# Designing a minibinder against TsaB

The target is TsaB, the tRNA (adenosine(37)-N6)-threonylcarbamoyltransferase complex dimerization subunit type 1, from unclassified Candidatus Peregrinibacteria.

Target sequence: MLTLAINTASSKTAIALLENTEIIAEDSWDAENREAEKLMPAIHNLLKKKNKNYTDIDEIYAIKGPGSFTGLRIGVTVANTLAYLLNCRLFSISAFEYWHVAGDSSVLIYAGKGGLYFSENKNSKPELLKLSEAEQILKSKKIKTVCGDITEDQKKQLKGIKFINNEKSFGEIIKTAIESLGKNTVKMIEPIYIKSPGITQNNNQQKCST

Starting binder: MDYPEKLAKIIVKILSEVVKVFPKGHDDEEFVEELLDELEAILKFFIDDEEIVDRLLEILERKMYEILDD

Predicted starting complex, target first:
Amino acid sequence: MLTLAINTASSKTAIALLENTEIIAEDSWDAENREAEKLMPAIHNLLKKKNKNYTDIDEIYAIKGPGSFTGLRIGVTVANTLAYLLNCRLFSISAFEYWHVAGDSSVLIYAGKGGLYFSENKNSKPELLKLSEAEQILKSKKIKTVCGDITEDQKKQLKGIKFINNEKSFGEIIKTAIESLGKNTVKMIEPIYIKSPGITQNNNQQKCST
Amino acid sequence: MDYPEKLAKIIVKILSEVVKVFPKGHDDEEFVEELLDELEAILKFFIDDEEIVDRLLEILERKMYEILDD
């Protein structure tokens, strides 16, 4: 059983090969590094190093987001195209599922300028919040440890919050996710792109009768 | 097997599902070039005939710009 996993949703692009749920190879690079390896050449190199062919792949897992618009449209298209051409099983993992597995904690994900996605635990519905709203919720719920992918400026503004560094590799996190999450195949992954909190048109403070 | 036409139809369908929620942006040309490079790498593994790969990439490029111009 050979599994290919792909994450193009975050600041680091990552790929892994697992054989019978054991990590046999992985690679990662900074998504903004112009000298970084392209996704398909990187996948090819992992397969080649382990004397595997594309036709050996039985399952593909890909992170569907929320995440980088630029990265997701590439990585999700590649995952969908490979799964179809190989006639293999295809699975999606949300960025929240991924981070909840990685840190066993509440999750914060960058949601554009001025915003964050917040998920309290793996059973929570994620919320799109402004930074100040996230800070208030973390304090009121007495949450002091979180994980996820937010900017350094956002981390600095969330005083008293410990951001646990993910000490696990992408492959280690995916191995745990595959073992603990439900296995519902999809025909095609639909990406979840980052959306910022906007200025709402509903301004109740300005609706004064004249 | 009508391999090139079948394959083009499927890849166009995949592109339509991924791209249909695209915000339009000024980086469309860079995106199209990057995605075509990745798709070329996939297609060359499955298709030995370089002329068929080139025709597929031309069709895909045209379809990507049609979707992005909507």
């Amino acid at each position: 059983m050979l599994t290919l996993a792909i994450n193009t949703a975050s600041s680091k692009t990552a790929i892994a090969l697992l054989e019978n749920t054991e990590i046999i190879a992985e690679d990662s690079w900074d998504a903004e590094n112009r000298e970084a390896e392209k996704l398909m050449p990187a996948i090819h190199n992992l397969l080649k190093k382990k004397n595997k062919n594309y036709t050996d792949i039985d399952e593909i897992y890909a992170i569907k987001g929320p995440g980088s618009f630029t990265g997701l449209r590439i990585g999700v298209t590649v995952a969908n195209t490979l799964a179809y051409l190989l006639n293999c099983r295809l699975f999606s993992i949300s960025a929240f599922e991924y981070w909840h597995v990685a840190g066993d904690s509440s999750v914060l994900i960058y949601a554009g300028k001025g915003g964050l996605y917040f998920s309290e635990n793996k059973n929570s519905k994620p919320e799109l919040l402004k930074l100040s709203e996230a800070e208030q919720i973390l304090k009121s719920k007495k949450i002091k440890t979180v994980c996820g992918d937010i900017t350094e400026d956002q981390k600095k503004q969330l005083k008293g919050i410990k951001f646990i560094n993910n000490e696990k590799s992408f492959g280690e996190i995916i191995k745990t996710a595959i073992e603990s999450l439900g296995k519902n195949t999809v025909k095609m992954i639909e990406p979840i792109y980052i959306k910022s909190p906007g200025i709402t048109q509903n301004n109740n403070q300005q609706k004064c009768s004249t | 097997m009508d391999y090139p036409e079948k394959l083009a139809k499927i890849i166009v369908k995949i592109l339509s599902e991924v791209v249909k929620v695209f915000p339009k942006g000024h980086d469309d040309e860079e995106f199209v070039e990057e995605l075509l490079d990745e798709l070329e790498a996939i297609l060359k593994f499955f298709i030995d005939d370089e002329e068929i790969v080139d025709r597929l990439l031309e069709i895909l490029e045209r379809k990507m710009y049609e979707i992005l111009d909507d």

Every structure and outcome here comes from computational prediction, not laboratory measurement.

## The first two helices and their connecting loop

Round 1 makes I11→V in the binder's first helix, where isoleucine packs against target T81. Predicted affinity roughly matches the starting design, which remains the running best. Valine makes no steady contact, suggesting that this one is dispensable.

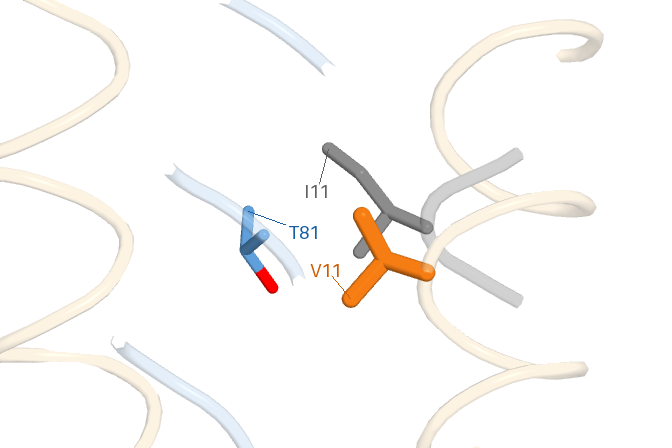
I11→V beside target T81, with the old side chain gray, the new one orange and target residues blue. These views use one predicted model apiece and draw its polar contacts as dashes; a bond that most other predictions lack is treated as absent in the text.

Round 2 combines E34→K and E38→H in the second helix. Binder E34 touches target I74, while E38 lies against target K38, L39, M40 and V78, hydrogen bonding to the L39 and M40 backbone. The variant should bind far less tightly than the running best. No reliable pose emerges. Replacing both acids near target K38 and R73 may be electrostatically unfavorable.

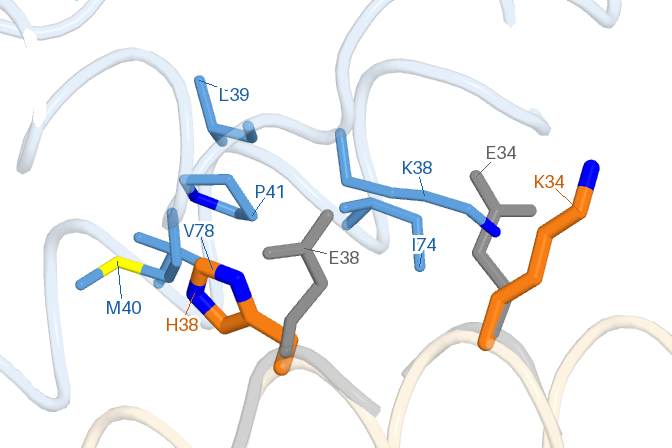
E34→K and E38→H overlaid on the earlier pose, near target K38, L39, M40 and I74.

Round 3 pairs I14→Y with F31→Y. Binder I14 contacts target N80, T81 and M188, and F31 contacts R73 and I74. Introducing both is predicted to lower binding sharply. The binder shifts, its Y14 trading target T81 for T77 and its Y31 finding no steady partner. Either larger, more polar side chain could disturb the fit.

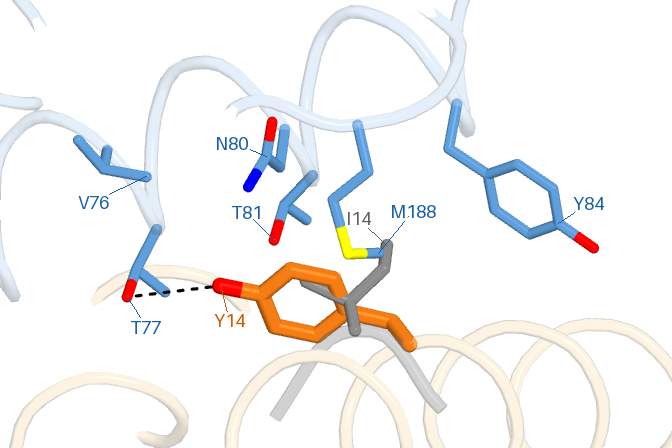
I14→Y among target T77, N80, T81 and M188.

Round 4 makes P23→G in the binder's loop, where proline rests on target F69. Predicted affinity increases, and the variant becomes the running best. Glycine only grazes F69, but binder V21 gains target P191. A more flexible loop may let the neighboring helix settle.

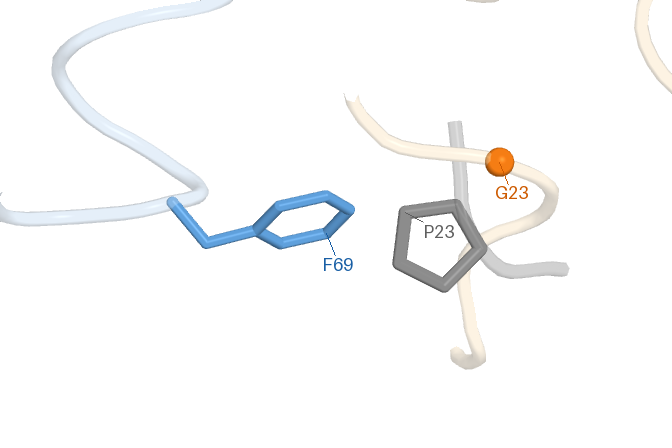
P23→G beside target F69.

Round 5 combines I11→F, at the contact with target T81, and F22→E, whose original ring touches target F69, L72, R73, P191 and Y193. This variant should bind far less tightly, and it has no dependable pose. A charge may suit that largely nonpolar patch poorly, though crowding at binder position 11 could also contribute.

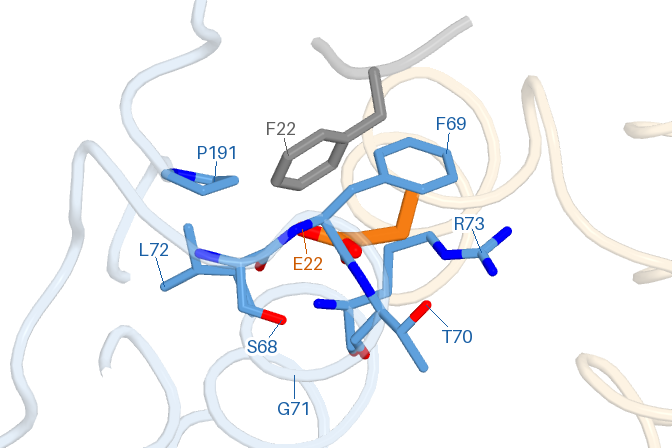
F22→E overlaid on the earlier pose, near target F69, L72, R73 and P191.

Round 6 introduces Y3→N, V18→I, F22→L and G23→L. Binder Y3 and G23 brush target L85 and F69, respectively, V18 meets R73 and P191, and F22 fills the patch just described. Computed binding falls steeply. In a shifted pose, binder I18 moves to target N80 and M188, L22 moves to T77 with a backbone hydrogen bond to Y193, and N3 and L23 lack steady partners. Losing the ring or the loop's flexibility could be responsible.

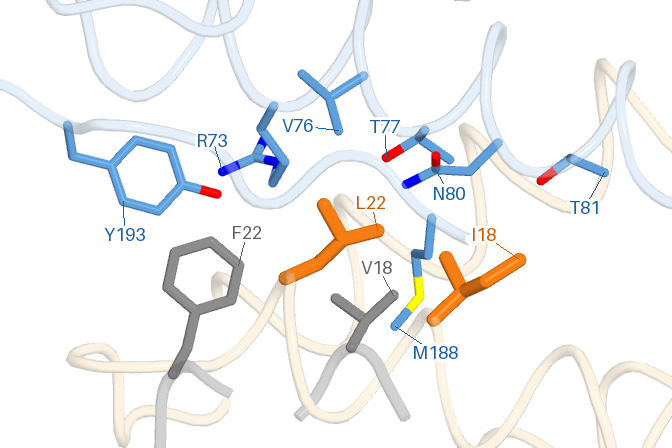
V18→I and F22→L near target R73, T77, N80 and M188, with the old binder overlaid on the new pose.

## The face around target M40 and L85

Round 7 makes D2→P, I10→R, E38→T and M64→V. Binder I10 packs against target Y84, E38 still hydrogen bonds to the L39 and M40 backbone, and D2 and M64 have no steady contacts. Predicted affinity rises, so all four carry forward in the running best.

The pose shifts. Binder R10 hydrogen bonds to target N87 and the backbone of Y84 and L85, while T38 packs against A36 and T77. P2 and V64 remain unengaged. Arginine suits the exposed carbonyls at a helix end, a plausible benefit, although no substitution is tested alone.

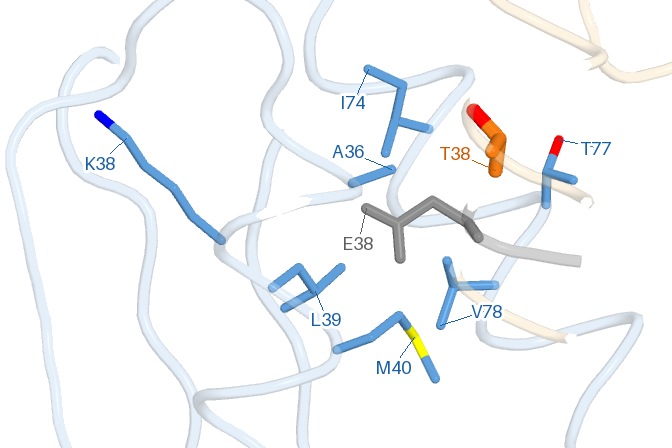
E38→T among target A36, L39, M40 and T77.

Round 8 pairs R10→V, at those new hydrogen bonds, with F45→Q, where the ring contacts target M40, I43, H44, Y54 and L82. The variant should bind far less tightly. The binder moves, and its V10 merely packs on target Y84. Binder Q45 hydrogen bonds to target H44 and Y54, apparently too little compensation for the losses at both positions.

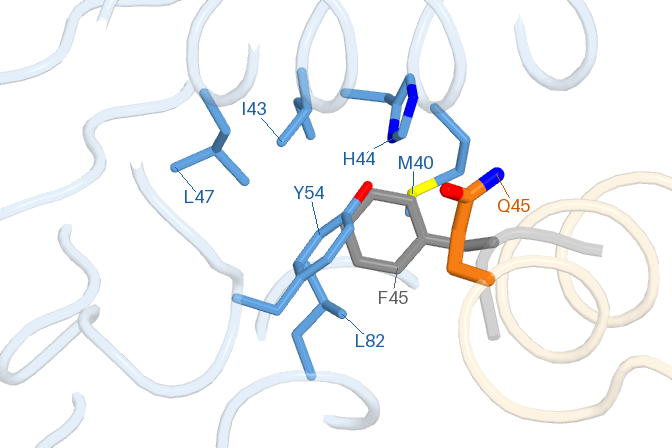
F45→Q among target M40, I43, H44, Y54 and L82.

Round 9 introduces I14→Q, E30→K, I42→L and F46→V. Binder I14 touches target T81, Y84 and M188; I42 touches M40, V78 and T81; F46 touches Y54, L82, L85 and L86; and E30 has no steady partner. Together they are predicted to lower binding greatly. Binder L42 adds target L82, but Q14 loses T81, V46 keeps only Y54, and the shifted pose breaks R10's bonds to the target backbone. Reduced hydrophobic packing is a likely cause.

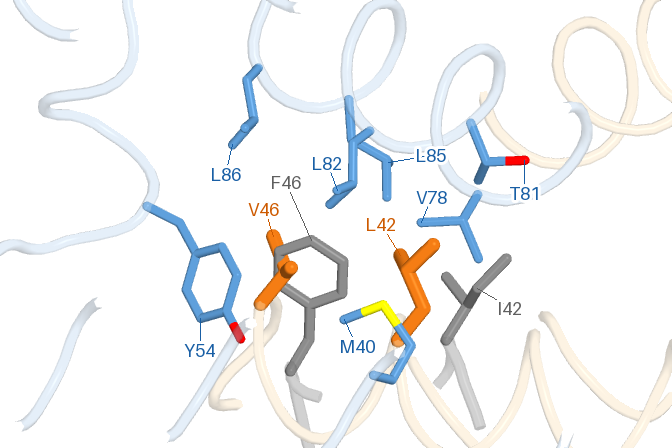
I42→L and F46→V beside target M40, Y54, V78, L82 and L85.

Round 10 combines K13→W, D27→S, F46→R and L68→A. Binder F46 occupies the leucine-rich patch, K13 skims target Y84, and the others lack steady contacts. Predicted affinity drops far below the running best, with no trustworthy pose. Burying arginine among leucines would be costly, though the other substitutions may contribute.

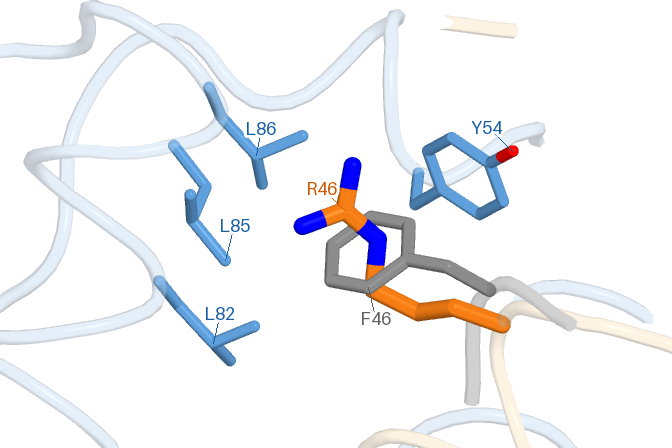
F46→R overlaid on the earlier pose, near target Y54, L82, L85 and L86.

## The rim and the central contacts

Round 11 makes L7→I, K24→R, G25→S and D37→E. Binder L7 touches target L85, D37 forms a salt bridge with target R34, and the two loop residues have no steady partners. The variant should bind about as well as the running best, and it is not retained. Both contacts persist and the substituted loop residues stay free, consistent with conservative changes.

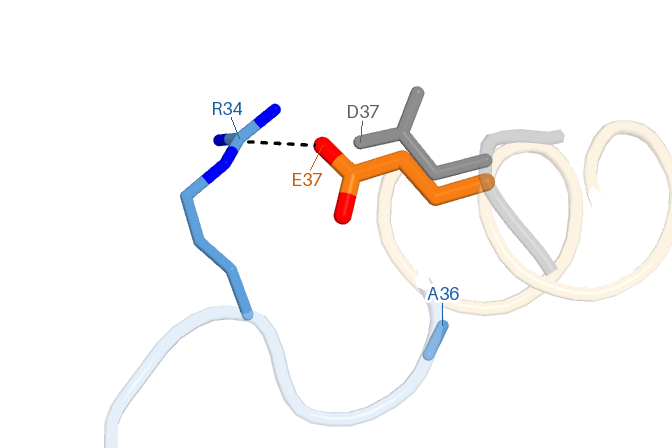
D37→E near target R34 and A36.

Round 12 introduces D27→S, F31→Y, E34→D and I42→H. Binder D27 is now unengaged, F31 grazes target R73, E34 pairs with R73 and touches I74, and I42 sits against M40, V78 and T81. The set is predicted to lower binding severely. Without a reliable pose the cause is uncertain, but histidine may be too polar for its site, and aspartate too short for the salt bridge.

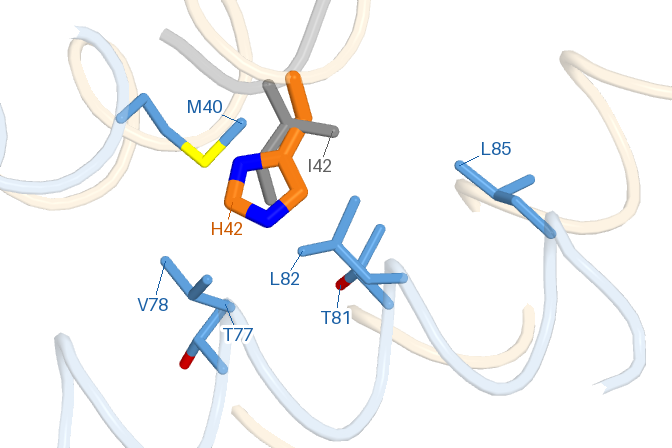
I42→H among target M40, V78, T81 and L82.

Round 13 makes V18→M, where the binder's valine lightly touches target T77, T81 and M188. Predicted affinity decreases. Methionine packs against T77 and M188, but binder V21 loses its backbone hydrogen bond to target Y193. The longer side chain may displace the helix end.

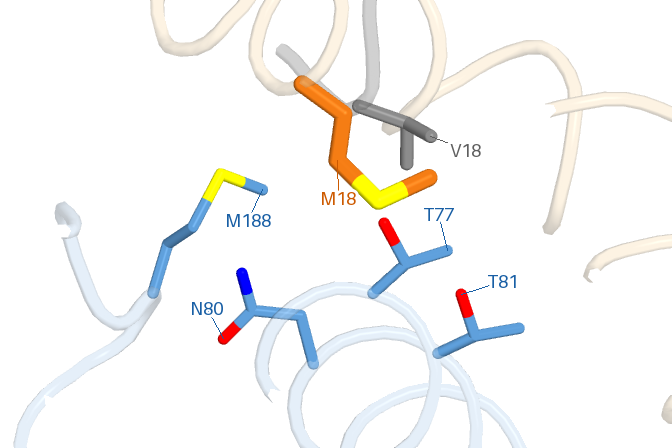
V18→M near target T77, T81 and M188.

Round 14 pairs F22→W with K24→Y. Binder F22 now contacts target R73, I74 and T77, while K24 has no steady partner. The variant should bind about as well as the running best, which stays unchanged. Tryptophan keeps the same partners and tyrosine finds none, suggesting that position 22 accepts either aromatic ring.

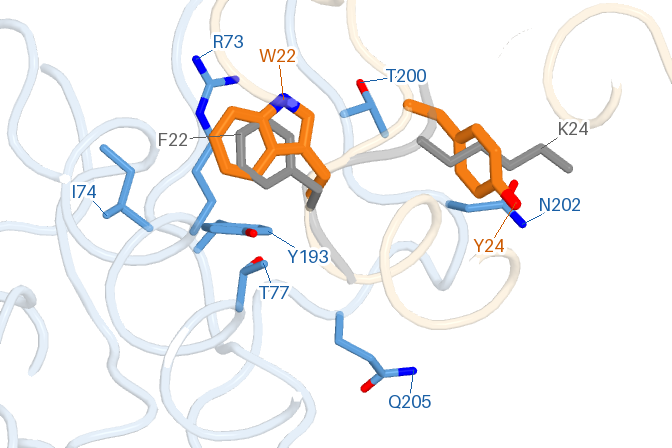
F22→W and K24→Y, with target R73, I74, T77 and Y193.

Round 15 combines F45→V, in the pocket between target M40 and Y54, with D70→Q at the binder's unengaged C terminus. Introducing them is predicted to lower binding. Valine reaches only target Y54, and Q70 stays free, so an underfilled pocket is the likelier explanation.

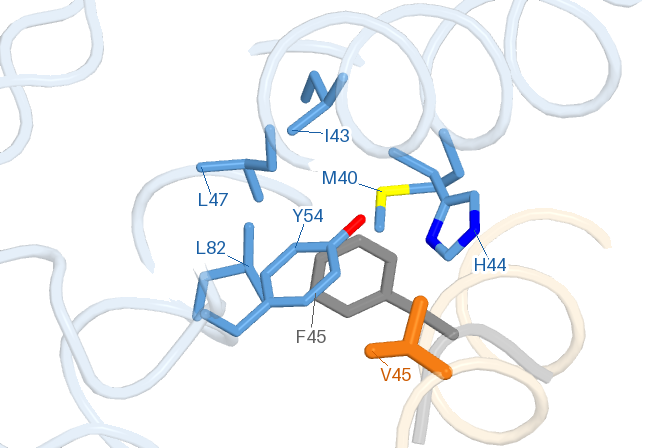
F45→V among target M40, I43, H44, Y54 and L82.

Round 16 makes L7→I and V21→L. Binder L7 touches target L85, while V21 packs on P191 and hydrogen bonds through the backbone to Y193. Predicted affinity increases, making this the running best. Those contacts survive, binder L21 also reaches target M188 and E190, and G23 gains a backbone hydrogen bond to R73. Since L7→I also appears in the neutral round 11, leucine's longer reach at position 21 probably matters more.

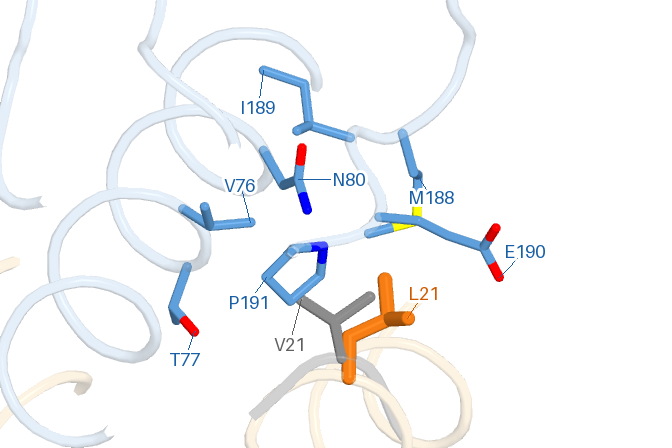
V21→L beside target M188, E190 and P191.

Round 17 introduces V18→T, I42→V, F45→L and F46→Y. Binder V18 lightly touches target T77, T81 and M188, while the other three cover the surface spanning M40, Y54, V78 and L82. The variant should bind far less tightly. The pose shifts, leaving binder T18 on target T77, V42 on L85, L45 on Y54 and Y46 just brushing L86. Smaller or more polar side chains seem to loosen the whole cluster.

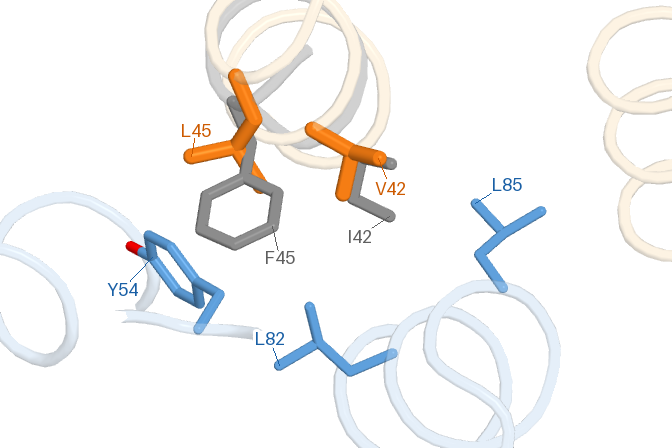
I42→V and F45→L near target Y54, L82 and L85, with the old binder overlaid on the new pose.

## What the target wants from a binder

The best design comes from round 16 and carries D2→P, L7→I, I10→R, V21→L, P23→G, E38→T and M64→V. It is predicted to bind far better than the start, with a confidently modelled interface.

Final binder: MPYPEKIAKRIVKILSEVVKLFGKGHDDEEFVEELLDTLEAILKFFIDDEEIVDRLLEILERKVYEILDD

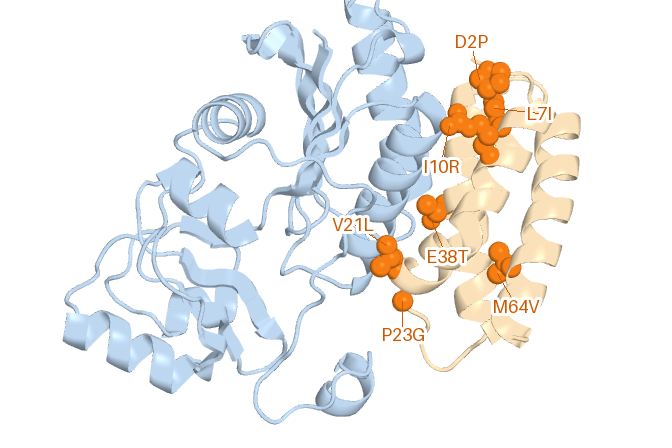
The final complex, with the target pale blue, the binder pale orange and side chains that differ from the start as orange spheres.

The predictions favor a hydrophobic core of binder I42, F45 and F46 against target M40, Y54, V78, L82, L85 and L86. Along the first helix, they favor aliphatic residues at 7, 11 and 14, a compact valine at 18, leucine at 21 and an aromatic ring at 22, followed by glycine.

Polar contacts frame this packing. Binder R10 meets the target's helix end at Y84 to N87, acids at 34 and 37 pair with target R73 and R34, and the backbone at 21 to 23 hydrogen bonds to target Y193 and R73. Binder T38 fits against target A36 and T77.

The predictions argue against shrinking the rings at binder positions 22, 45 and 46, adding charge or polarity to the core, and lengthening residue 18. Most of this evidence comes from combined substitutions, so it supports the overall pattern more firmly than any single choice.